# An aspartate and its greasy neighbours: fitting a nanobody to a sigma factor domain

A negatively charged aspartate sits on a helix, beside a patch rich in leucine and phenylalanine. It belongs to our target, Sigma-70 region 4 type 2 from Clostridia.

Target sequence: MISNKMVDWILYNLPLLKTLIDDIEPSMSASVVLVPVQKNSHYDSAVEKIAIKKATLSFVVDAVKEGIRTLHPEQRKIYRMKYRAGMSYKQIECRLYMSNKTVERRVKEIRNEIRGRLEALPPSYLKEFTHFFDQVL

Starting nanobody: QVQLAESGGGLVQPGGSLRLSCSASGGISRFSLTGWYRQAPGKQRELVASIIRTRGDRTNYADSVKGRFTISRDNVEKRVYLEMNNLKPEDTAVYYCNAIKGLDVYWGQGTQVTVSS

Co-folded model of the target and the binder:
């Protein structure tokens, strides 16, 4: 089961993850490569590794974006306040006139929606991302 | 293999200033995220500042250094800097540059910063 720490990190750092995908995408200079280039499929492991990393990030980002899209309007508002604006639980409670218990429950619901979508990813991609996450903490 | 190199550490009196620099083989500008971490003796490594390569470069700072430290990126010299002002004894640590491209994470060897009278 994916930890709350990892789910929170992903939610806080979603913009960074999107930027990391752009880092992996090759430059669009297809018009320059009009001359056929001999490819050796037995030795394309570097290209395959790059594709796996791009797929890993893309699957994680897409799963999270879909989870956020399916949140109830109140949950999505709390998501924006907590993970985009960086508000504390106290600030959210005061602004929305909610008890601490209610805010905690909504945040738990948000995490559970995102966790469920991440856990549905192919295990190899989830393992690859978890390895990356462990290095950045 | 990418190697990060930090420079600019040293001994400084409280209230003093230092400027750390980080460079990478092949250029630091190719990384989406670069930053500075520090580790004091017996403590966990902690984030000090980071800068995300975007159209407007976005910075983030630890609360303990906000207003005193500035991270910046110089694409001409291909370096990332940490300008540290109003240094305090609690800023004493080994400072590490790091860089991230895709899922690949790179660390420097560290530079010692000591703030003592």
């Amino acid at each position: 089961m994916i930890s709350n720490k990892m789910v929170d990190w992903i939610l806080y750092n979603l913009p960074l993850l999107k930027t990391l995908i752009d880092d992996i995408e090759p430059s669009m200079s297809a018009s320059v490569v009009l001359v056929p280039v001999q490819k050796n499929s037995h030795y394309d492991s570097a290209v395959e590794k790059i594709a796996i990393k791009k797929a890993t990030l893309s699957f994680v980002v897409d799963a999270v974006k879909e989870g956020i899209r399916t949140l109830h309007p109140e949950q999505r508002k709390i998501y924006r306040m907590k993970y985009r604006a960086g508000m504390s639980y106290k600030q959210i409670e005061c602004r929305l006139y909610m008890s601490n218990k209610t805010v905690e429950r909504r945040v738990k619901e948000i995490r559970n929606e995102i966790r469920g979508r991440l856990e549905a990813l192919p295990p190899s991609y989830l393992k690859e991302f978890t390895h990356f996450f462990d290095q950045v903490l | 293999q990418v190697q990060l190199a930090e420079s600019g550490g040293g001994l400084v009196q409280p209230g003093g200033s230092l400027r750390l620099s980080c460079s990478a083989s092949g250029g630091i500008s190719r990384f989406s995220l670069t930053g500075w971490y520090r580790q004091a003796p017996g403590k966990q490594r902690e984030l000090v500042a980071s800068i995300i390569r975007t159209r407007g470069d976005r910075t983030n700072y630890a609360d303990s250094v906000k207003g005193r430290f500035t991270i910046s990126r110089d694409n001409v010299e291909k370096r990332v800097y940490l300008e540290m002002n109003n240094l305090k004894p609690e800023d004493t640590a080994v400072y590490y540059c790091n860089a991230i491209k895709g899922l690949d994470v790179y660390w420097g060897q560290g530079t010692q910063v000591t703030v003592s009278s």

All structures and binding outcomes here were computed, not measured. Numbering runs sequentially along each chain, without an antibody scheme.

Initially, the nanobody's three binding loops, CDR1 to CDR3, all met that aspartate, Asp23. Each candidate altered the working design, meaning the best so far. Throughout, changed residues are the binder's and their contact partners are the target's.

## The loops around Asp23

The first candidate changed leucine 33 to isoleucine, lysine 101 to leucine and glycine 102 to lysine. Leu33 had rested on Leu16 and Lys101 on Asp23, while Gly102 skimmed the hydrophobic patch. Prediction placed it below the working design. No reliable pose emerged; perhaps lysine lacked room at 102.

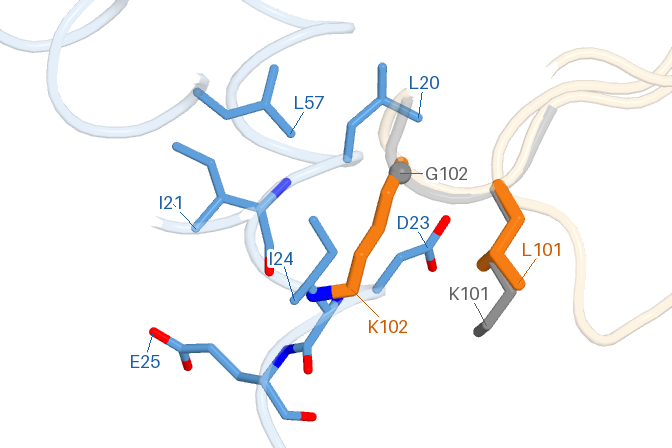
Glycine 102 to lysine and lysine 101 to leucine near target Leu20 and Asp23, with old side chains gray, new ones orange and target residues blue. In every panel, a dashed line is a polar contact in that particular model; some don't hold up in repeat predictions, and the text doesn't count them.

Next came serine 32 to tyrosine, threonine 54 to lysine and glycine 102 to methionine. Ser32 had hydrogen-bonded to Asp23, Thr54 had grazed Thr19, and Gly102 had skimmed the patch. The candidate behaved as a weaker binder in the model. Its placement was uncertain, possibly because three larger residues crowded the interface.

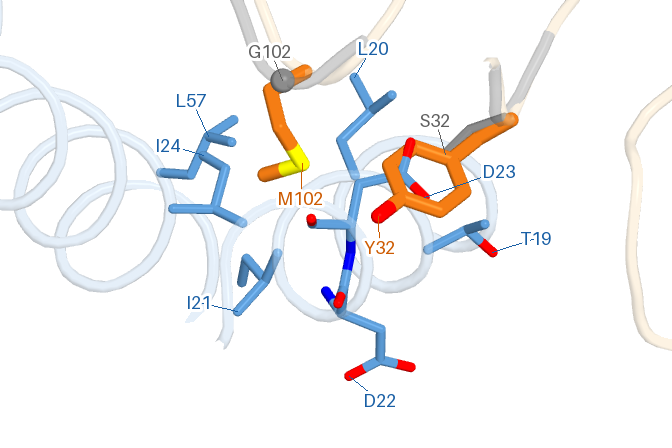
Serine 32 to tyrosine and glycine 102 to methionine, overlaid near target Asp23 and Leu57.

Threonine 54 to serine, near Thr19, accompanied leucine 103 to isoleucine and aspartate 104 to glutamate. Leu103 had nestled among Lys53, Thr56, Leu57, Glu128 and Phe132, and Asp104 had formed a salt bridge with Lys53. This was a predicted setback. No dependable pose remained, suggesting that preserving chemistry without shape was insufficient.

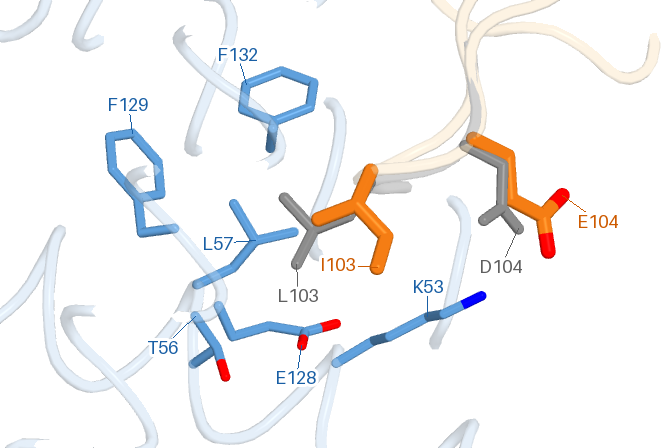
Leucine 103 to isoleucine and aspartate 104 to glutamate, overlaid near target Lys53 and Phe132.

Serine 32 to glutamate replaced a partner of Asp23, while arginine 58 to leucine replaced a residue without lasting contacts. The pair seemed to hurt predicted binding. The pose was unresolved, but glutamate could have repelled the similarly charged aspartate.

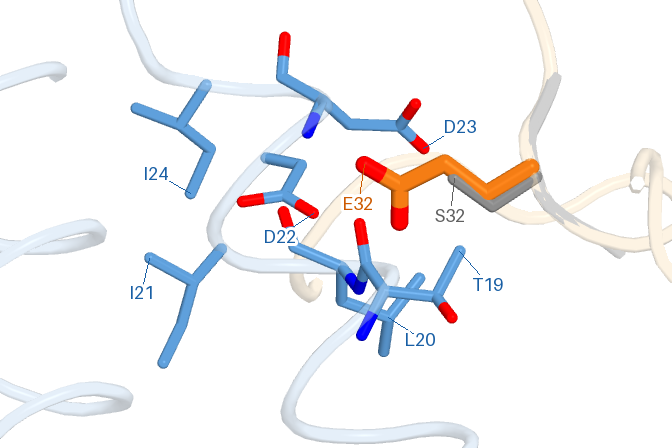
Serine 32 to glutamate, overlaid near target Asp23.

Isoleucine 100 to valine, glycine 102 to alanine and leucine 103 to asparagine all altered residues facing Phe132, with Ile100 also pressing on Leu20. The model ranked the trio below the working design. It found no convincing pose, and polar asparagine may have suited leucine's greasy niche poorly.

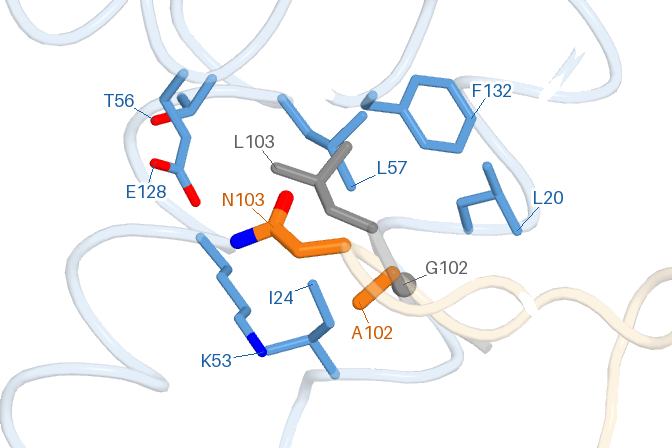
Leucine 103 to asparagine and glycine 102 to alanine, overlaid near target Leu57 and Phe132.

## Along the helix at Leu16 and Thr19

Arginine 30 to serine came with leucine 33 to phenylalanine. Arg30 had no persistent partner, and Leu33 lay against Leu16. This candidate behaved as a far better binder in the model and became the working design. Phe33 kept the Leu16 contact, Ser30 brushed Asp23, and Gly102 gained a backbone hydrogen bond to Asp23. The ring may have seated the loops better, though neither change was tested alone.

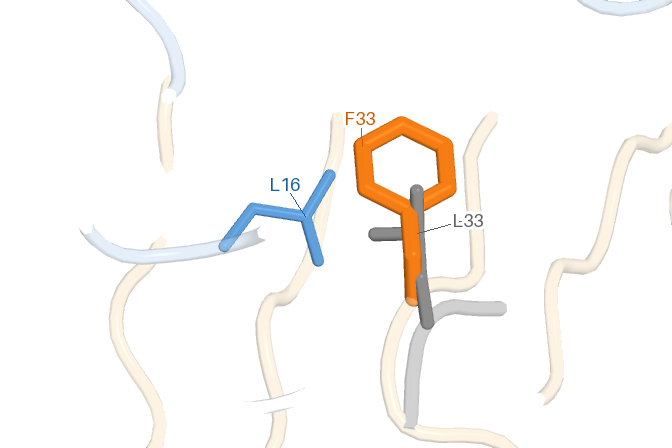
Leucine 33 to phenylalanine beside target Leu16.

Serine 29 to asparagine, threonine 54 to glutamine and lysine 101 to arginine followed. Ser29 had no regular contact, Thr54 grazed Thr19, and Lys101 leaned on Asp23. The set was a predicted improvement and was carried forward. Asn29 stayed free and Arg101 kept to Asp23, while Gln54 hydrogen-bonded to Thr19, plausibly thanks to its longer reach.

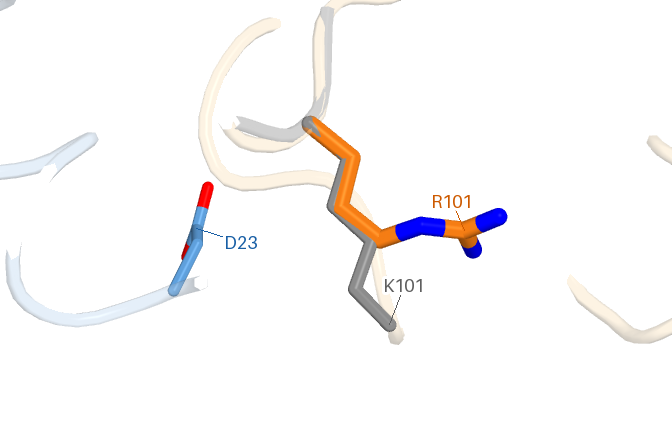
Lysine 101 to arginine beside target Asp23.

## The patch around Leu20 and Phe132

Serine 32 to arginine and isoleucine 100 to lysine replaced, respectively, a hydrogen-bond partner of Asp23 and a residue covering Leu20 and Phe132. They seemed to hurt predicted binding badly. No trustworthy pose resulted; burying lysine's charge could have been costly, as could arginine's bulk.

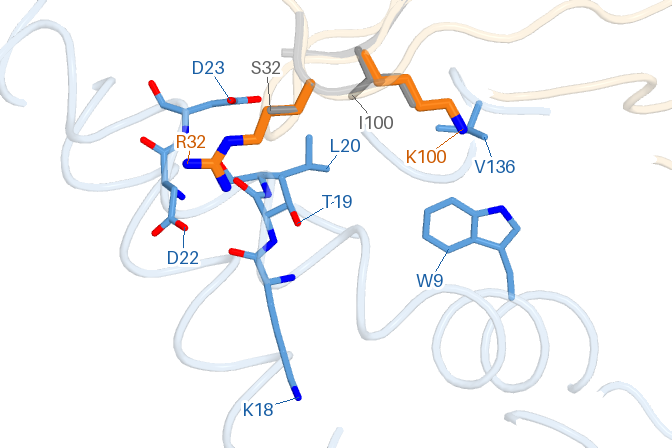
Serine 32 to arginine and isoleucine 100 to lysine, overlaid near target Leu20 and Asp23.

Another candidate combined phenylalanine 33 to alanine, glycine 102 to alanine and leucine 103 to phenylalanine. The old residues had engaged Leu16, Asp23 and the niche around Leu57, respectively. Prediction put it far below the working design. Its contacts were unclear, but it may have left a gap at 33 while overfilling the niche.

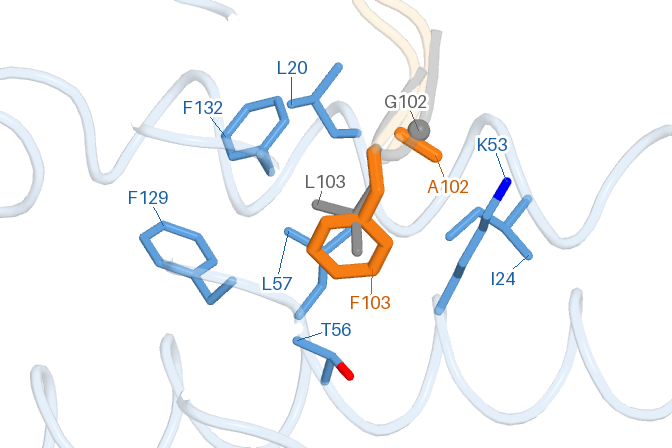
Leucine 103 to phenylalanine and glycine 102 to alanine, overlaid near target Leu57 and Phe132.

Then came isoleucine 52 to valine, isoleucine 100 to leucine and glycine 102 to proline. Ile52 had touched Leu16, Ile100 had covered Leu20 and Phe132, and Gly102 had bonded to Asp23. The candidate behaved as a poorer binder in the model.

The pose shifted: Val52 met Thr19, Leu100 kept the old partners, and Pro102 lay against Leu20, Lys54 and Leu57. Binder Leu103 and Asp104 gained packing against Phe129 and Lys53, but Arg101 left Asp23. Proline has no backbone amide hydrogen to donate, and the new packing apparently did not repay the losses at Asp23.

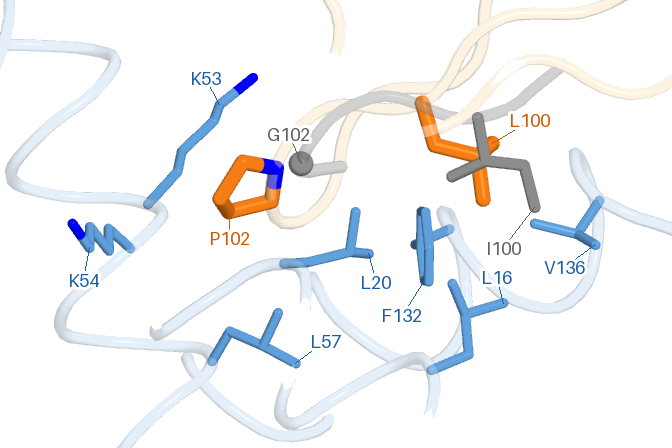
Glycine 102 to proline and isoleucine 100 to leucine among target Leu20, Leu57 and Phe132.

## Polar contacts and the Leu57 niche

Serine 32 to histidine and glutamine 54 to threonine exchanged the residues hydrogen-bonded to Asp23 and Thr19. This was a large predicted setback, with no secure pose. Threonine had served at 54 in earlier working designs, making histidine the likelier cause.

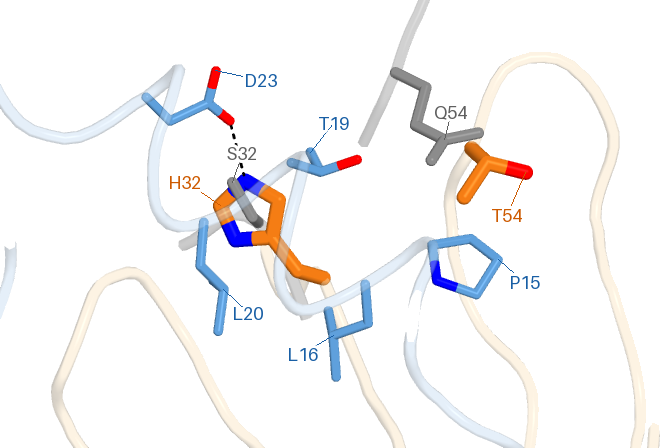
Serine 32 to histidine and glutamine 54 to threonine near target Thr19 and Asp23.

Serine 32 to tyrosine returned, now with leucine 103 to valine, altering a partner of Asp23 and the occupant of the Leu57 niche. The pair seemed to damage predicted binding severely. The model could not settle on a placement; tyrosine was perhaps too large and valine too short.

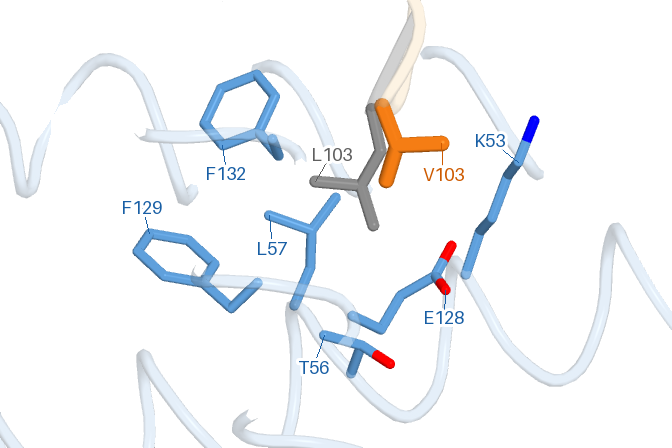
Leucine 103 to valine, overlaid near target Thr56, Leu57 and Phe132.

Phenylalanine 33 to tyrosine and isoleucine 52 to glutamate altered two neighbours of Leu16, alongside leucine 103 to alanine in the niche. The calculation placed this far below the working design. Without a reliable pose, added polarity near Leu16 and an underfilled niche were only plausible explanations.

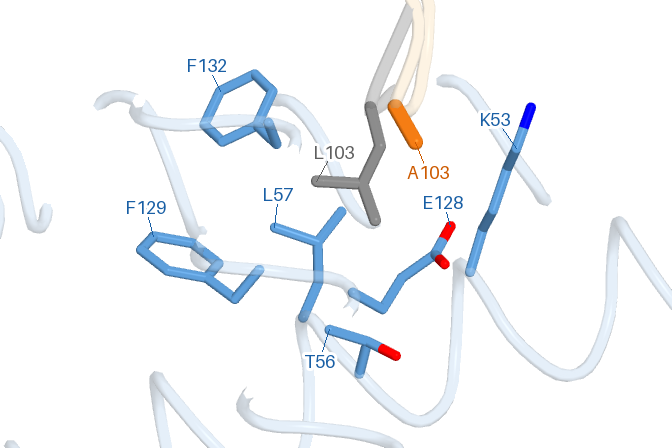
Leucine 103 to alanine, overlaid near target Lys53, Leu57 and Phe132.

## CDR2 and its neighbouring loops

Threonine 34 to valine, glutamine 54 to asparagine and arginine 58 to glycine came together. Only Gln54 had held a steady contact, its bond to Thr19. The candidate behaved as an improved binder in the model and became the working design.

Val34 and Gly58 made no lasting contact, and Asn54 merely brushed Asp23. Binder Arg53 regained its starting salt bridge to Asp23 and Leu103 again touched Glu128, while Arg101's packing and Gly102's bond at Asp23 disappeared. These trades did not clearly explain the gain.

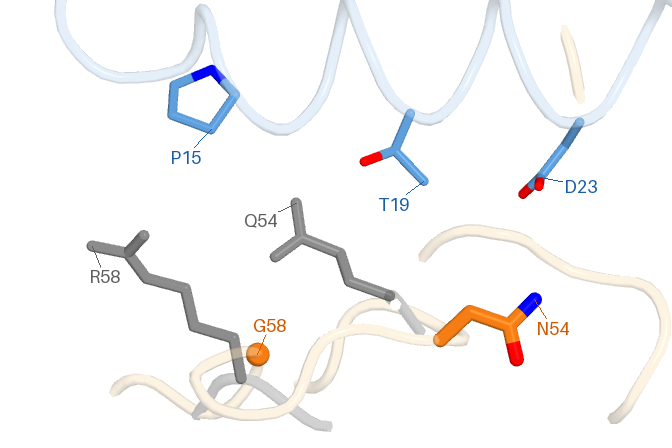
Glutamine 54 to asparagine and arginine 58 to glycine, with target Pro15, Thr19 and Asp23.

Serine 32 to glycine joined arginine 101 to aspartate and glycine 102 to glutamate. Ser32 had engaged Leu20 and Asp23, while the other two lightly touched the patch around Leu20. The changes seemed to hurt predicted binding greatly. The pose was uncertain, but two new acids near Asp23 probably brought repulsion.

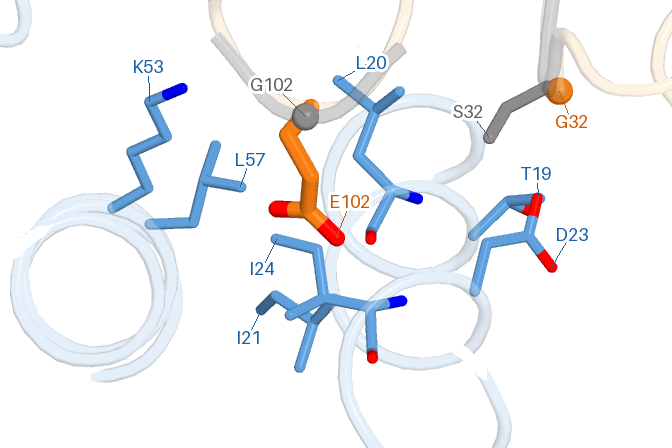
Glycine 102 to glutamate and serine 32 to glycine, overlaid near target Leu20 and Asp23.

Next were serine 32 to lysine, isoleucine 52 to methionine and valine 105 to lysine. Ser32 had bonded to Asp23, Ile52 had spanned Leu16 and Thr19, and Val105 had rested on Phe132, Gln135 and Val136. This was a major predicted setback. No clear pose formed, perhaps because long, charged lysines fitted these compact sites poorly.

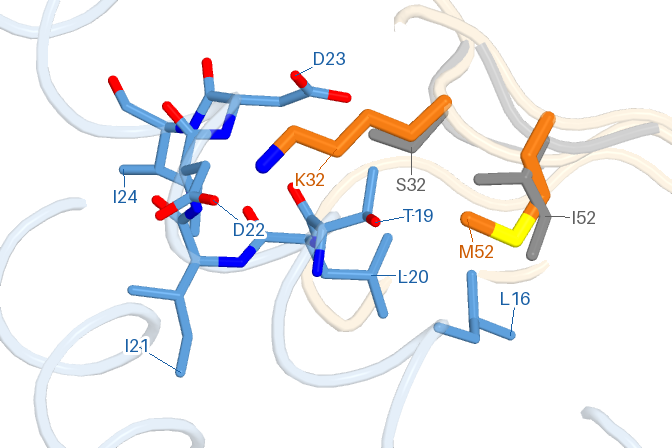
Serine 32 to lysine and isoleucine 52 to methionine, overlaid near target Leu16 and Asp23.

Isoleucine 52 to phenylalanine was paired with arginine 55 to leucine. Ile52 had lain across Leu16 and Thr19, and Arg55 had grazed Thr19. Prediction ranked the pair far below the working design. Phe52 retained only Leu16, Leu55 still grazed Thr19, and Arg101 and Gly102 recovered their Asp23 contacts. The contacts left so large a drop unexplained.

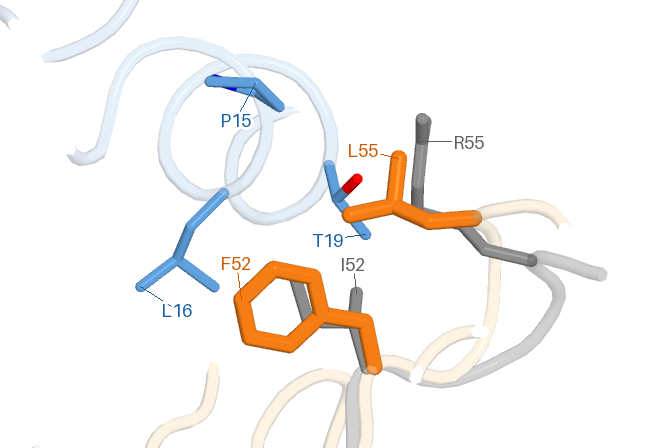
Isoleucine 52 to phenylalanine and arginine 55 to leucine near target Pro15, Leu16 and Thr19.

## The whole interface

The best design carried Asn29, Ser30, Phe33, Val34, Asn54, Gly58 and Arg101. It was predicted to bind far better than the starting nanobody, in a confidently modelled pose.

Final sequence: QVQLAESGGGLVQPGGSLRLSCSASGGINSFSFVGWYRQAPGKQRELVASIIRNRGDGTNYADSVKGRFTISRDNVEKRVYLEMNNLKPEDTAVYYCNAIRGLDVYWGQGTQVTVSS

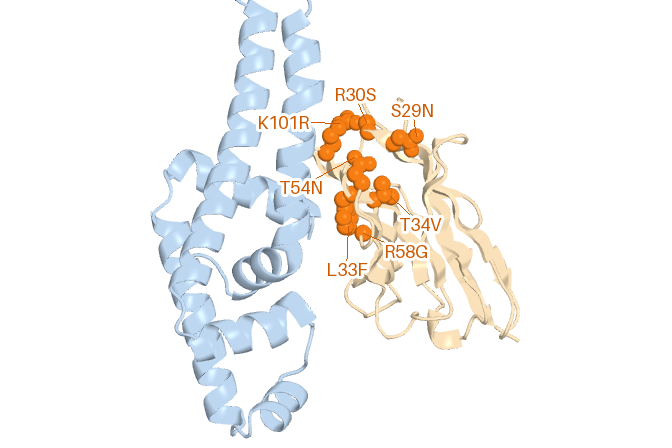
The final complex, with the target pale blue, the binder pale orange and side chains differing from the start as orange spheres.

At target Asp23, the predictions favored a small hydrogen-bonding serine at binder position 32 and a positive arginine at 53. Binder Asp104 supplied the opposite charge for target Lys53, while framework Arg45 and Trp107 hydrogen-bonded to the target backbone at Leu137 and Gln135.

On the greasy surface, they favored closely fitted hydrophobic side chains: Phe33 and Ile52 on target Leu16, Ile100 and Val105 around target Phe132, and Leu103 in the niche beside target Leu57.

Every candidate that replaced binder Ser32, Ile52, Ile100, Gly102 or Leu103 fared worse, although changes always came in groups, so individual blame remained an inference. The predictions favored leaving glycine at 102 and avoiding bulk at 32, acids near target Asp23, and charges on the hydrophobic patch.